Scientist: A lone tryptophan marks this mostly helical site on an abortive infection family protein from Clostridium estertheticum.

The target is: MGQGYVTEEWNKSLLRRGTDPKGAIKMSRTLLETTCKYILDKLQVKYKDDEDLPALYNITSKQLNLSPSQEEIIKQILGGCFSIVQGIGSLRNRISDAHGQGIDKTNPYERHAMLTVNAAGTLATFLLQTFEESKI

The starting design, an 89-residue minibinder, is: MEEEIFEKLNELNDKLMATGGNSEERKKIIGENFEELADKIEEYAKEDKELAMLFISVLILYILAYAPSPETKKYVKELAKLYLKVKAQ

How do they meet?

Colleague: Binder helix 1 runs past the target's Trp10, Arg111, Leu115 and Asn118, while helix 3 covers its Ile77, Thr122 and Phe126. Nothing here is measured; all structures and effects on binding are a model's predictions. Swaps are always in the binder, and the residues they touch are the target's.

Scientist: The first trial combines p.Glu2Asn, p.Glu3Met and p.Phe6Trp. Glu2 grazes Arg94 and His112, Glu3 rests on Arg111, and Phe6 lies against Arg111, His112 and Leu115. What happens?

Colleague: The set scores far below the start, with no reliable pose. Tryptophan may be too bulky, or the acids may be missed beside the arginines.

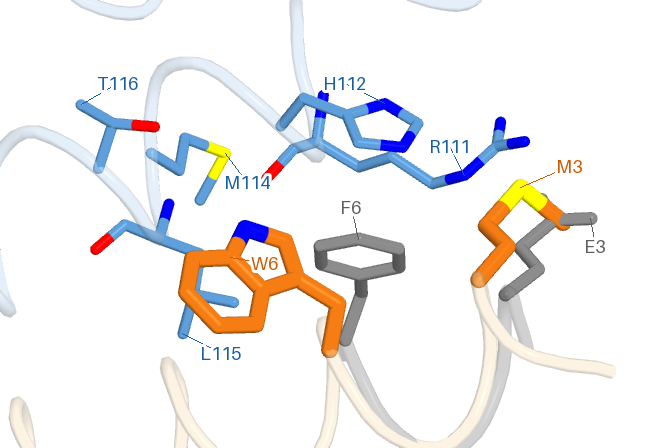
p.Phe6Trp and p.Glu3Met overlaid on the earlier pose near Arg111, His112 and Leu115, with old side chains gray, new ones orange and target residues blue. Here and below, any dashes link polar atoms that lie close in one sampled model; the text goes by what most predictions agree on, which may be fewer bonds.

Scientist: What about p.Ile60Asn, where isoleucine touches Ile77?

Colleague: The predicted effect is neutral, so the start remains the working design. Asparagine also reaches Ile77, suggesting that this contact needn't be hydrophobic.

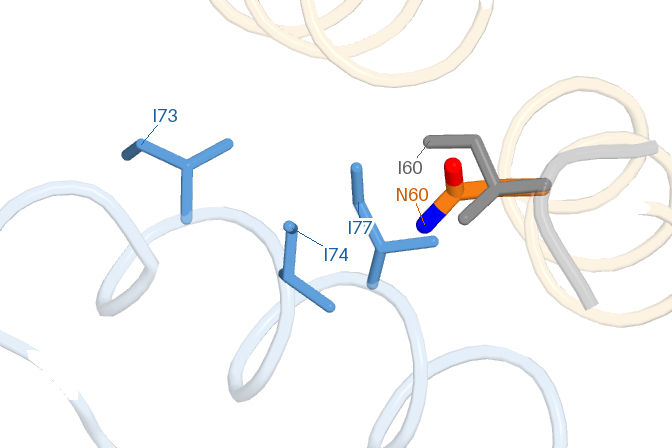
p.Ile60Asn beside the target's Ile73, Ile74 and Ile77.

Scientist: Tyr62 leans on Thr122. How does p.Tyr62Leu fare?

Colleague: It is strongly disfavored by the calculation, and no dependable pose emerges. The ring may cover the threonine, or brace the binder, in a way leucine cannot.

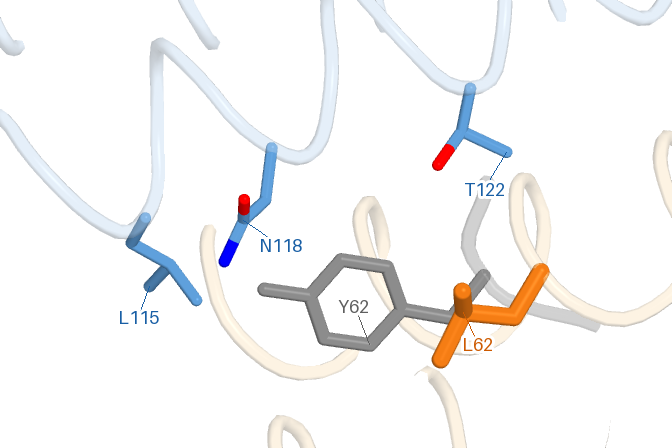
p.Tyr62Leu near the target's Leu115, Asn118 and Thr122.

Scientist: Next come p.Asn10Trp, p.Leu54Phe and p.Tyr66Ser. Asn10 hydrogen-bonds to Asn118 and the backbone of Arg111 and Leu115, and touches Met114. Leu54 meets Ile84; Tyr66 brushes Trp10 and Thr122.

Colleague: The predicted effect is strongly negative, and the binder's placement becomes uncertain. Tryptophan probably cannot reproduce the small amide's hydrogen bonds, though any of the three could be responsible.

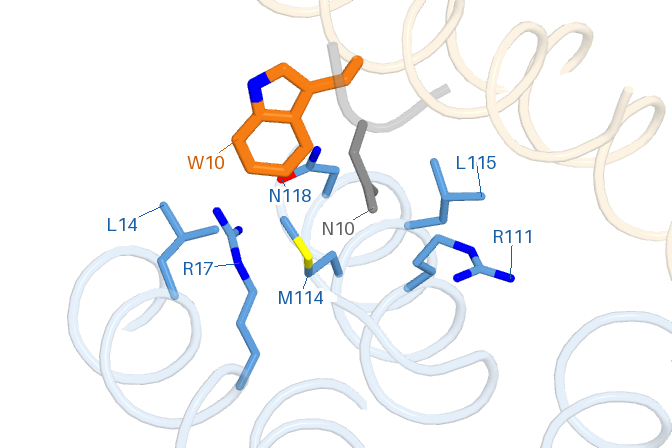
p.Asn10Trp among the target's Arg111, Met114, Leu115 and Asn118.

Scientist: And p.Phe6Met, p.Ser57Asn and p.Leu64Gln? Phe6 has its three partners, Ser57 skims Gly80, and Leu64 sits on Phe126.

Colleague: That scores about level and isn't kept. In a shifted pose, Met6 loses Leu115 and Gln64 hardly reaches Phe126, but Asn57 meets Ile73 and Ile77 and hydrogen-bonds to Gln76. Gains and losses may cancel.

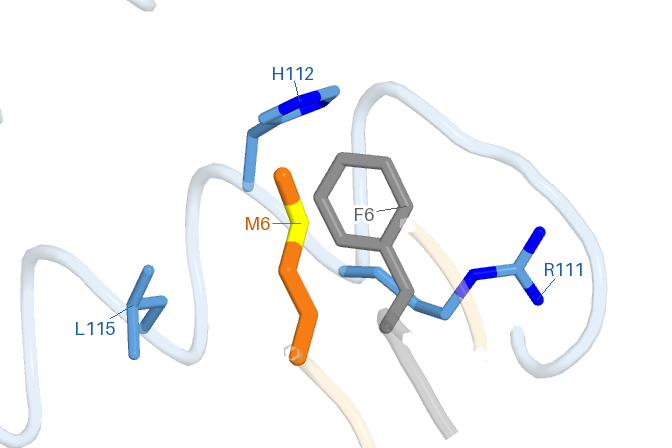
p.Phe6Met beside the target's Arg111, His112 and Leu115.

Scientist: Leu61 nestles against Thr122, Leu123 and Phe126. What does p.Leu61Gln do?

Colleague: It is computed to be highly unfavorable, leaving no trustworthy pose. A polar amide in this greasy patch would probably shed its water without finding new partners.

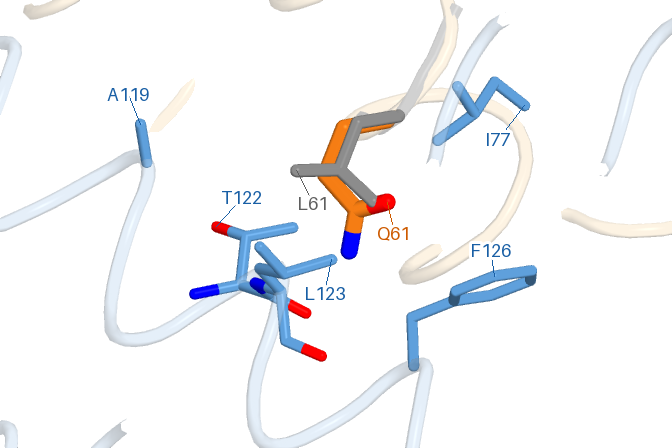
p.Leu61Gln overlaid on the earlier pose, by the target's Thr122, Leu123 and Phe126.

Scientist: Take p.Tyr66Met with p.Lys73Phe. Tyr66 lightly touches Trp10 and Thr122, and Lys73 just reaches Glu71.

Colleague: The pair scores far below the working design, without a settled pose. Such faint contacts don't explain so large a drop.

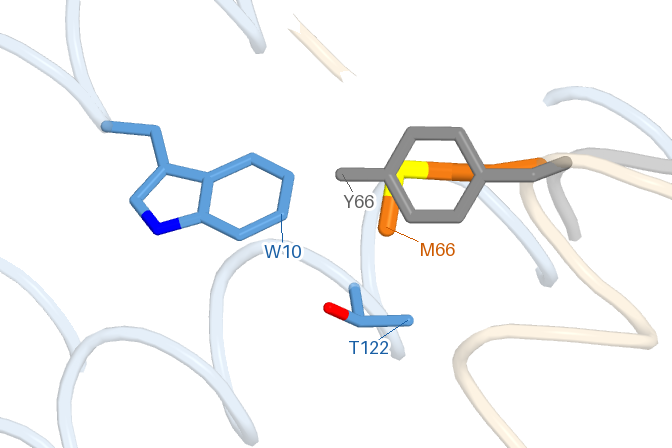
p.Tyr66Met near the target's Trp10 and Thr122.

Scientist: How about p.Leu64Val, at the contact with Phe126?

Colleague: The calculation disfavors it. Valine still touches Phe126, while the binder's Asn10 loses its packing on Leu115. Valine's branching suits helices poorly, which may matter more than the contact itself.

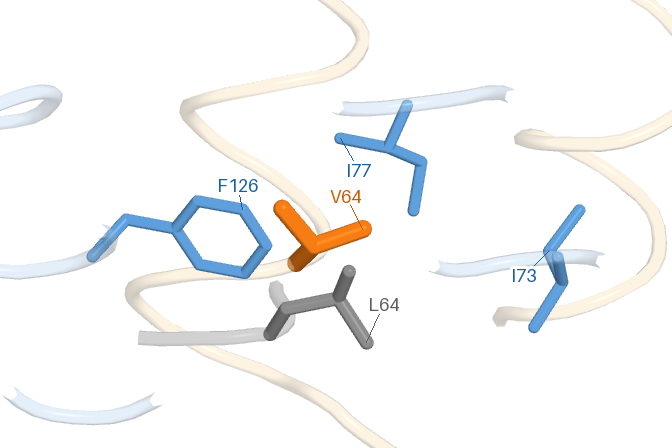
p.Leu64Val with the target's Ile73, Ile77 and Phe126.

Scientist: Now p.Leu61Lys, p.Tyr83Lys and p.Leu84Tyr. Leu61 occupies that hydrophobic patch, Tyr83 grazes Gln76, and Leu84 has no stable partner.

Colleague: The predicted effect is heavily negative, with no credible pose. Burying a charge at 61 would fit the glutamine result, but lysine isn't tested alone.

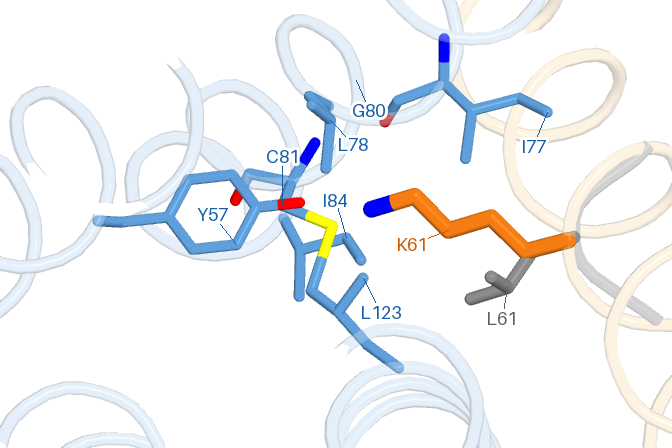
p.Leu61Lys overlaid on the earlier pose, near the target's Ile77, Cys81 and Leu123.

Scientist: What of p.Phe6Leu, where the ring meets Arg111, His112 and Leu115?

Colleague: It is favored by the calculation and enters the working design. Leucine keeps all three partners, and the pose shifts. Binder Glu2 gains a hydrogen bond to His112, Asn13 switches its bond from Asn118 to Thr122, and Leu54 moves from Ile84 to Ile77. The benefit may lie in this reseating.

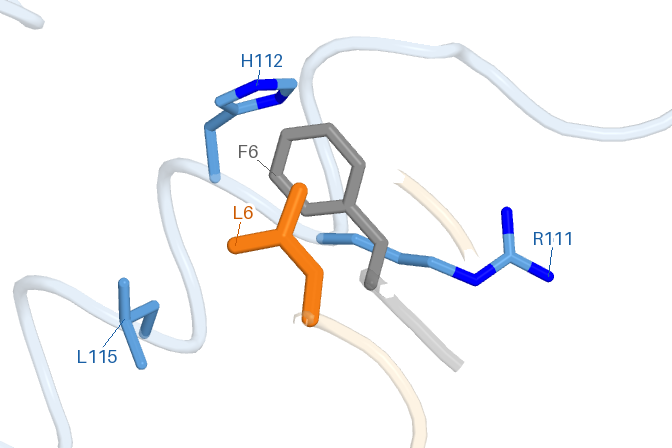
p.Phe6Leu against the target's Arg111, His112 and Leu115.

Scientist: Then p.Asn13Phe with p.Met53Lys? Asn13 touches Asn118 and bonds to Thr122; Met53 only brushes Gln76.

Colleague: Together they score above the working design, and both carry forward. Phe13 lies against Trp10 and Asn118, and Lys53 against Gln76. The backbones of binder Glu50 and Ala65 gain hydrogen bonds to Gln76 and Gln129, though Asn10 loses its bond to Asn118. Aromatic packing on the tryptophan plausibly helps, but the pair shares the credit.

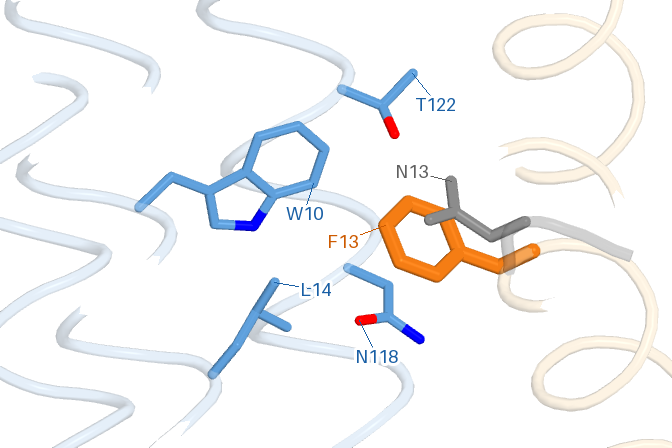
p.Asn13Phe beside the target's Trp10, Asn118 and Thr122.

Scientist: Consider p.Leu6Phe, p.Phe34Tyr and p.Tyr44Phe. Leu6 contacts Arg111, His112 and Leu115; the other two have no lasting target contact.

Colleague: The combination is computed to be favorable, and all three are kept. Phe6 adds Leu91 to those partners. Binder Glu2 trades its His112 bond for a salt bridge with Arg94, and Asn10 regains Asn118 while losing the Arg111 backbone. Since leucine was preferred earlier, the choice at 6 may depend on its surroundings, or the helix 2 swaps, still away from the target, may act through the fold.

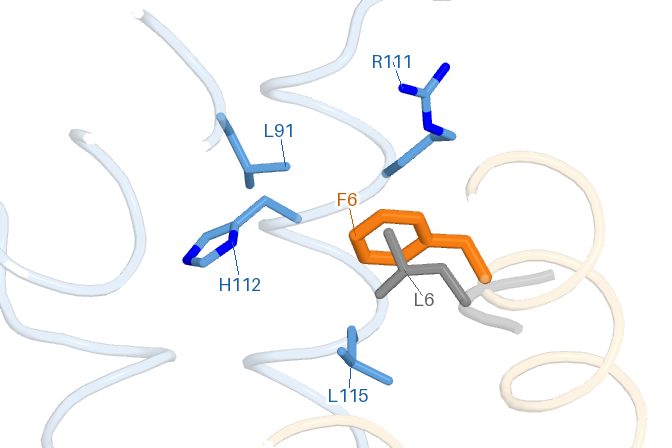
p.Leu6Phe among the target's Leu91, Arg111, His112 and Leu115.

Scientist: Phe13 rests on Trp10 and Asn118. What follows from p.Phe13Lys?

Colleague: The predicted effect is negative. Lysine reaches both, but the hydrogen bonds from binder Asp48 to Ser90 and Glu50 to Gln76 disappear. A flexible, charged chain probably covers the tryptophan less well than a ring.

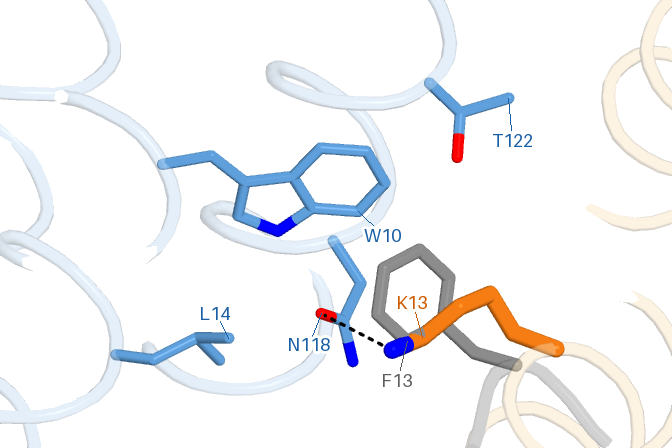
p.Phe13Lys beside the target's Trp10 and Asn118.

Scientist: And p.Leu51Ala with p.Ile60Leu? Leu51 has no regular partner, and Ile60 now touches Ile73.

Colleague: They are strongly disfavored by the calculation. The pose shifts, with Leu60 on Ile74 and Ile77 and the Ala51 backbone bonded to Ser90. Binder Asp48 loses Ser90, and Glu50 and Lys53 lose Gln76. Helix 3 seems to settle less well, through either swap or both.

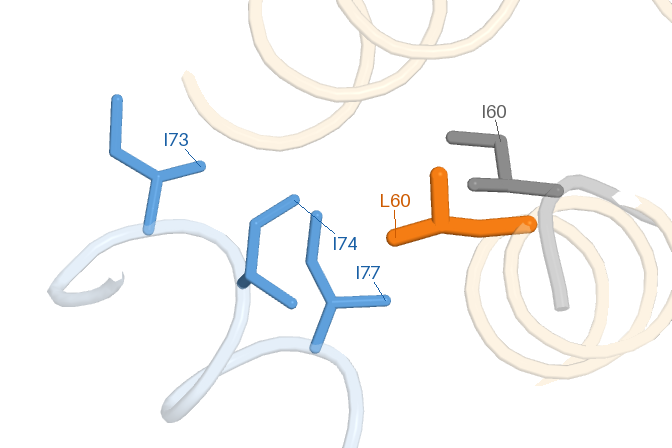
p.Ile60Leu near the target's Ile73, Ile74 and Ile77.

Scientist: Ser57 now fits against Ile73, Gln76 and Ile77. How does p.Ser57Ala compare?

Colleague: It scores below the working design. Alanine keeps only Ile77, and binder Tyr83 loses hydrogen bonds to Glu72 and Gln76. The hydroxyl may help seat the helix beside the polar glutamine.

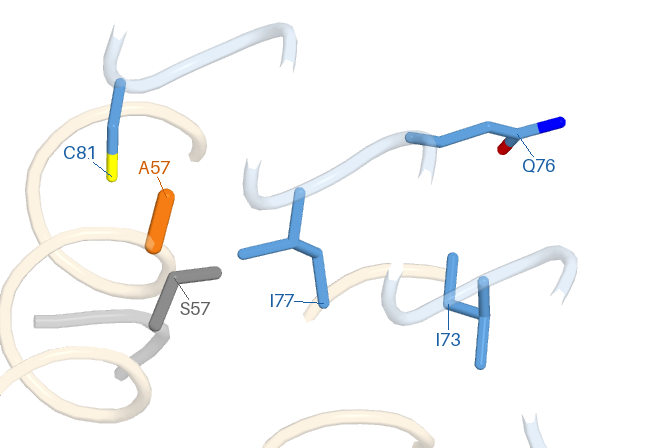
p.Ser57Ala by the target's Ile73, Gln76 and Ile77.

Scientist: And p.Ser57Val, replacing the same serine?

Colleague: That is computed to be unfavorable too. Valine contacts Gly80 and Ile84 instead, and binder Glu50 and Lys53 let go of Gln76. With asparagine tolerated in an earlier combination, polarity may matter more here than size.

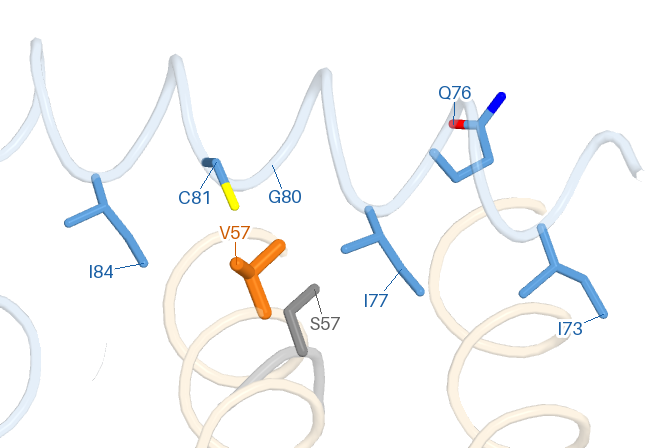
p.Ser57Val with the target's Gln76, Ile77, Gly80 and Ile84.

Scientist: What about p.Lys53His, p.Leu54Arg and p.Leu64Tyr? Lys53 touches Gln76; Leu54 covers Gln76, Ile77, Gly80 and Cys81; Leu64 meets Phe126.

Colleague: The set scores far below the working design. In a shifted pose, His53 has no steady partner, Arg54 moves toward Ser83 and Ile84 and bonds to the Ile88 backbone, and Tyr64 adds Ile74. Arginine may be ill suited to leucine's largely nonpolar seat, though it isn't isolated.

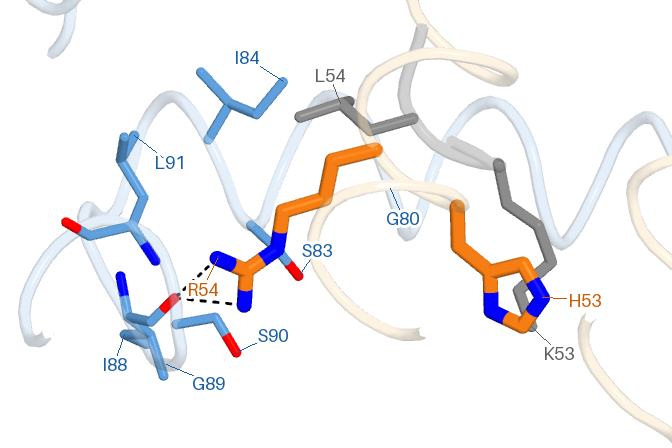
p.Leu54Arg and p.Lys53His near the target's Gly80, Ser83, Ile84 and Ile88.

Scientist: Tyr66 now hydrogen-bonds to Thr122 and lies against it and Thr125. What does p.Tyr66Phe bring?

Colleague: The calculation disfavors it. Phenylalanine still touches Thr122 but loses the bond and Thr125, and binder Asn10 loses its bond to Asn118. Only the hydroxyl is removed, so it probably anchors the ring.

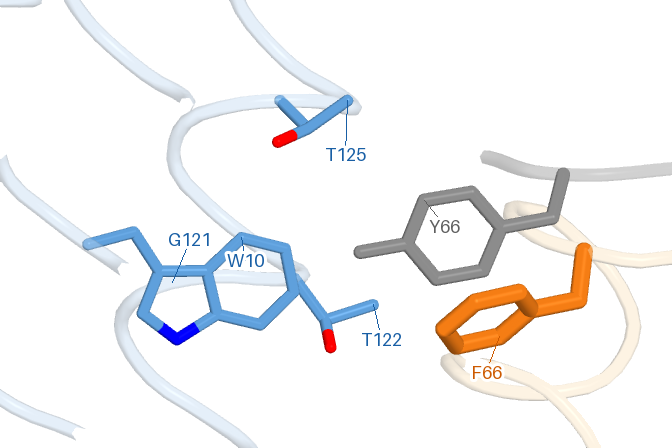
p.Tyr66Phe beside the target's Thr122 and Thr125.

Scientist: Take p.Asp48Phe, p.Leu51Phe and p.Phe55Lys. Asp48 bonds to Ser90, Leu51 has no consistent contact, and Phe55 rests on Leu115.

Colleague: The predicted effect is strongly negative, and no convincing pose remains. Removing a hydrogen-bonding acid, adding bulk and putting charge against leucine could each contribute.

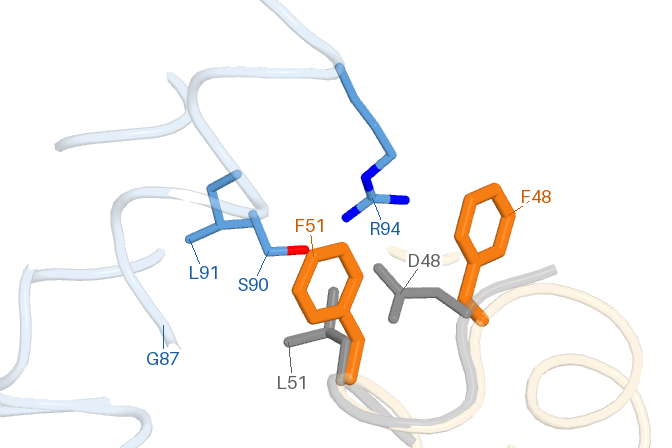
p.Leu51Phe and p.Asp48Phe overlaid on the earlier pose, near the target's Ser90, Leu91 and Arg94.

Scientist: Which design comes out best overall?

Colleague: The one carrying p.Asn13Phe, p.Phe34Tyr, p.Tyr44Phe and p.Met53Lys, with phenylalanine restored at 6. It scores far above the start, with a confidently predicted interface.

Its sequence is: MEEEIFEKLNELFDKLMATGGNSEERKKIIGENYEELADKIEEFAKEDKELAKLFISVLILYILAYAPSPETKKYVKELAKLYLKVKAQ

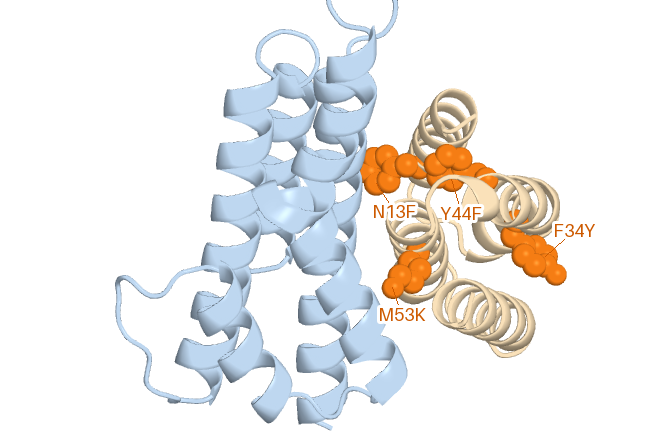
The final complex, with target pale blue, binder pale orange and side chains that differ from the start as orange spheres.

Scientist: So what does this target want from a binder?

Colleague: The predictions favor hydrophobic packing edged with polar contacts. On binder helix 1, that means phenylalanine or leucine at 6 against the target's Leu115, and an aromatic ring at 13 against its Trp10. Binder Asn10 bonds to Asn118 and Glu2 pairs with Arg94, though neither is tested alone.

On helix 3, they favor Leu61 against the target's Leu123 and Phe126, Leu64 beside it, Tyr62 and Tyr66 over Thr122, and a small polar residue at 57 near Gln76. Binder Asp48, Lys53, Leu54 and Phe55 complete the surface, with evidence only from combined swaps, while position 60 tolerates asparagine in the starting design.

They argue against polar or charged side chains at 61, lysine at 13, alanine or valine at 57, valine at 64, and giving up the ring at 62 or the hydroxyl at 66. Tryptophan at 6 or 10 also deserves caution, since each appears only in a combination with no reliable predicted pose.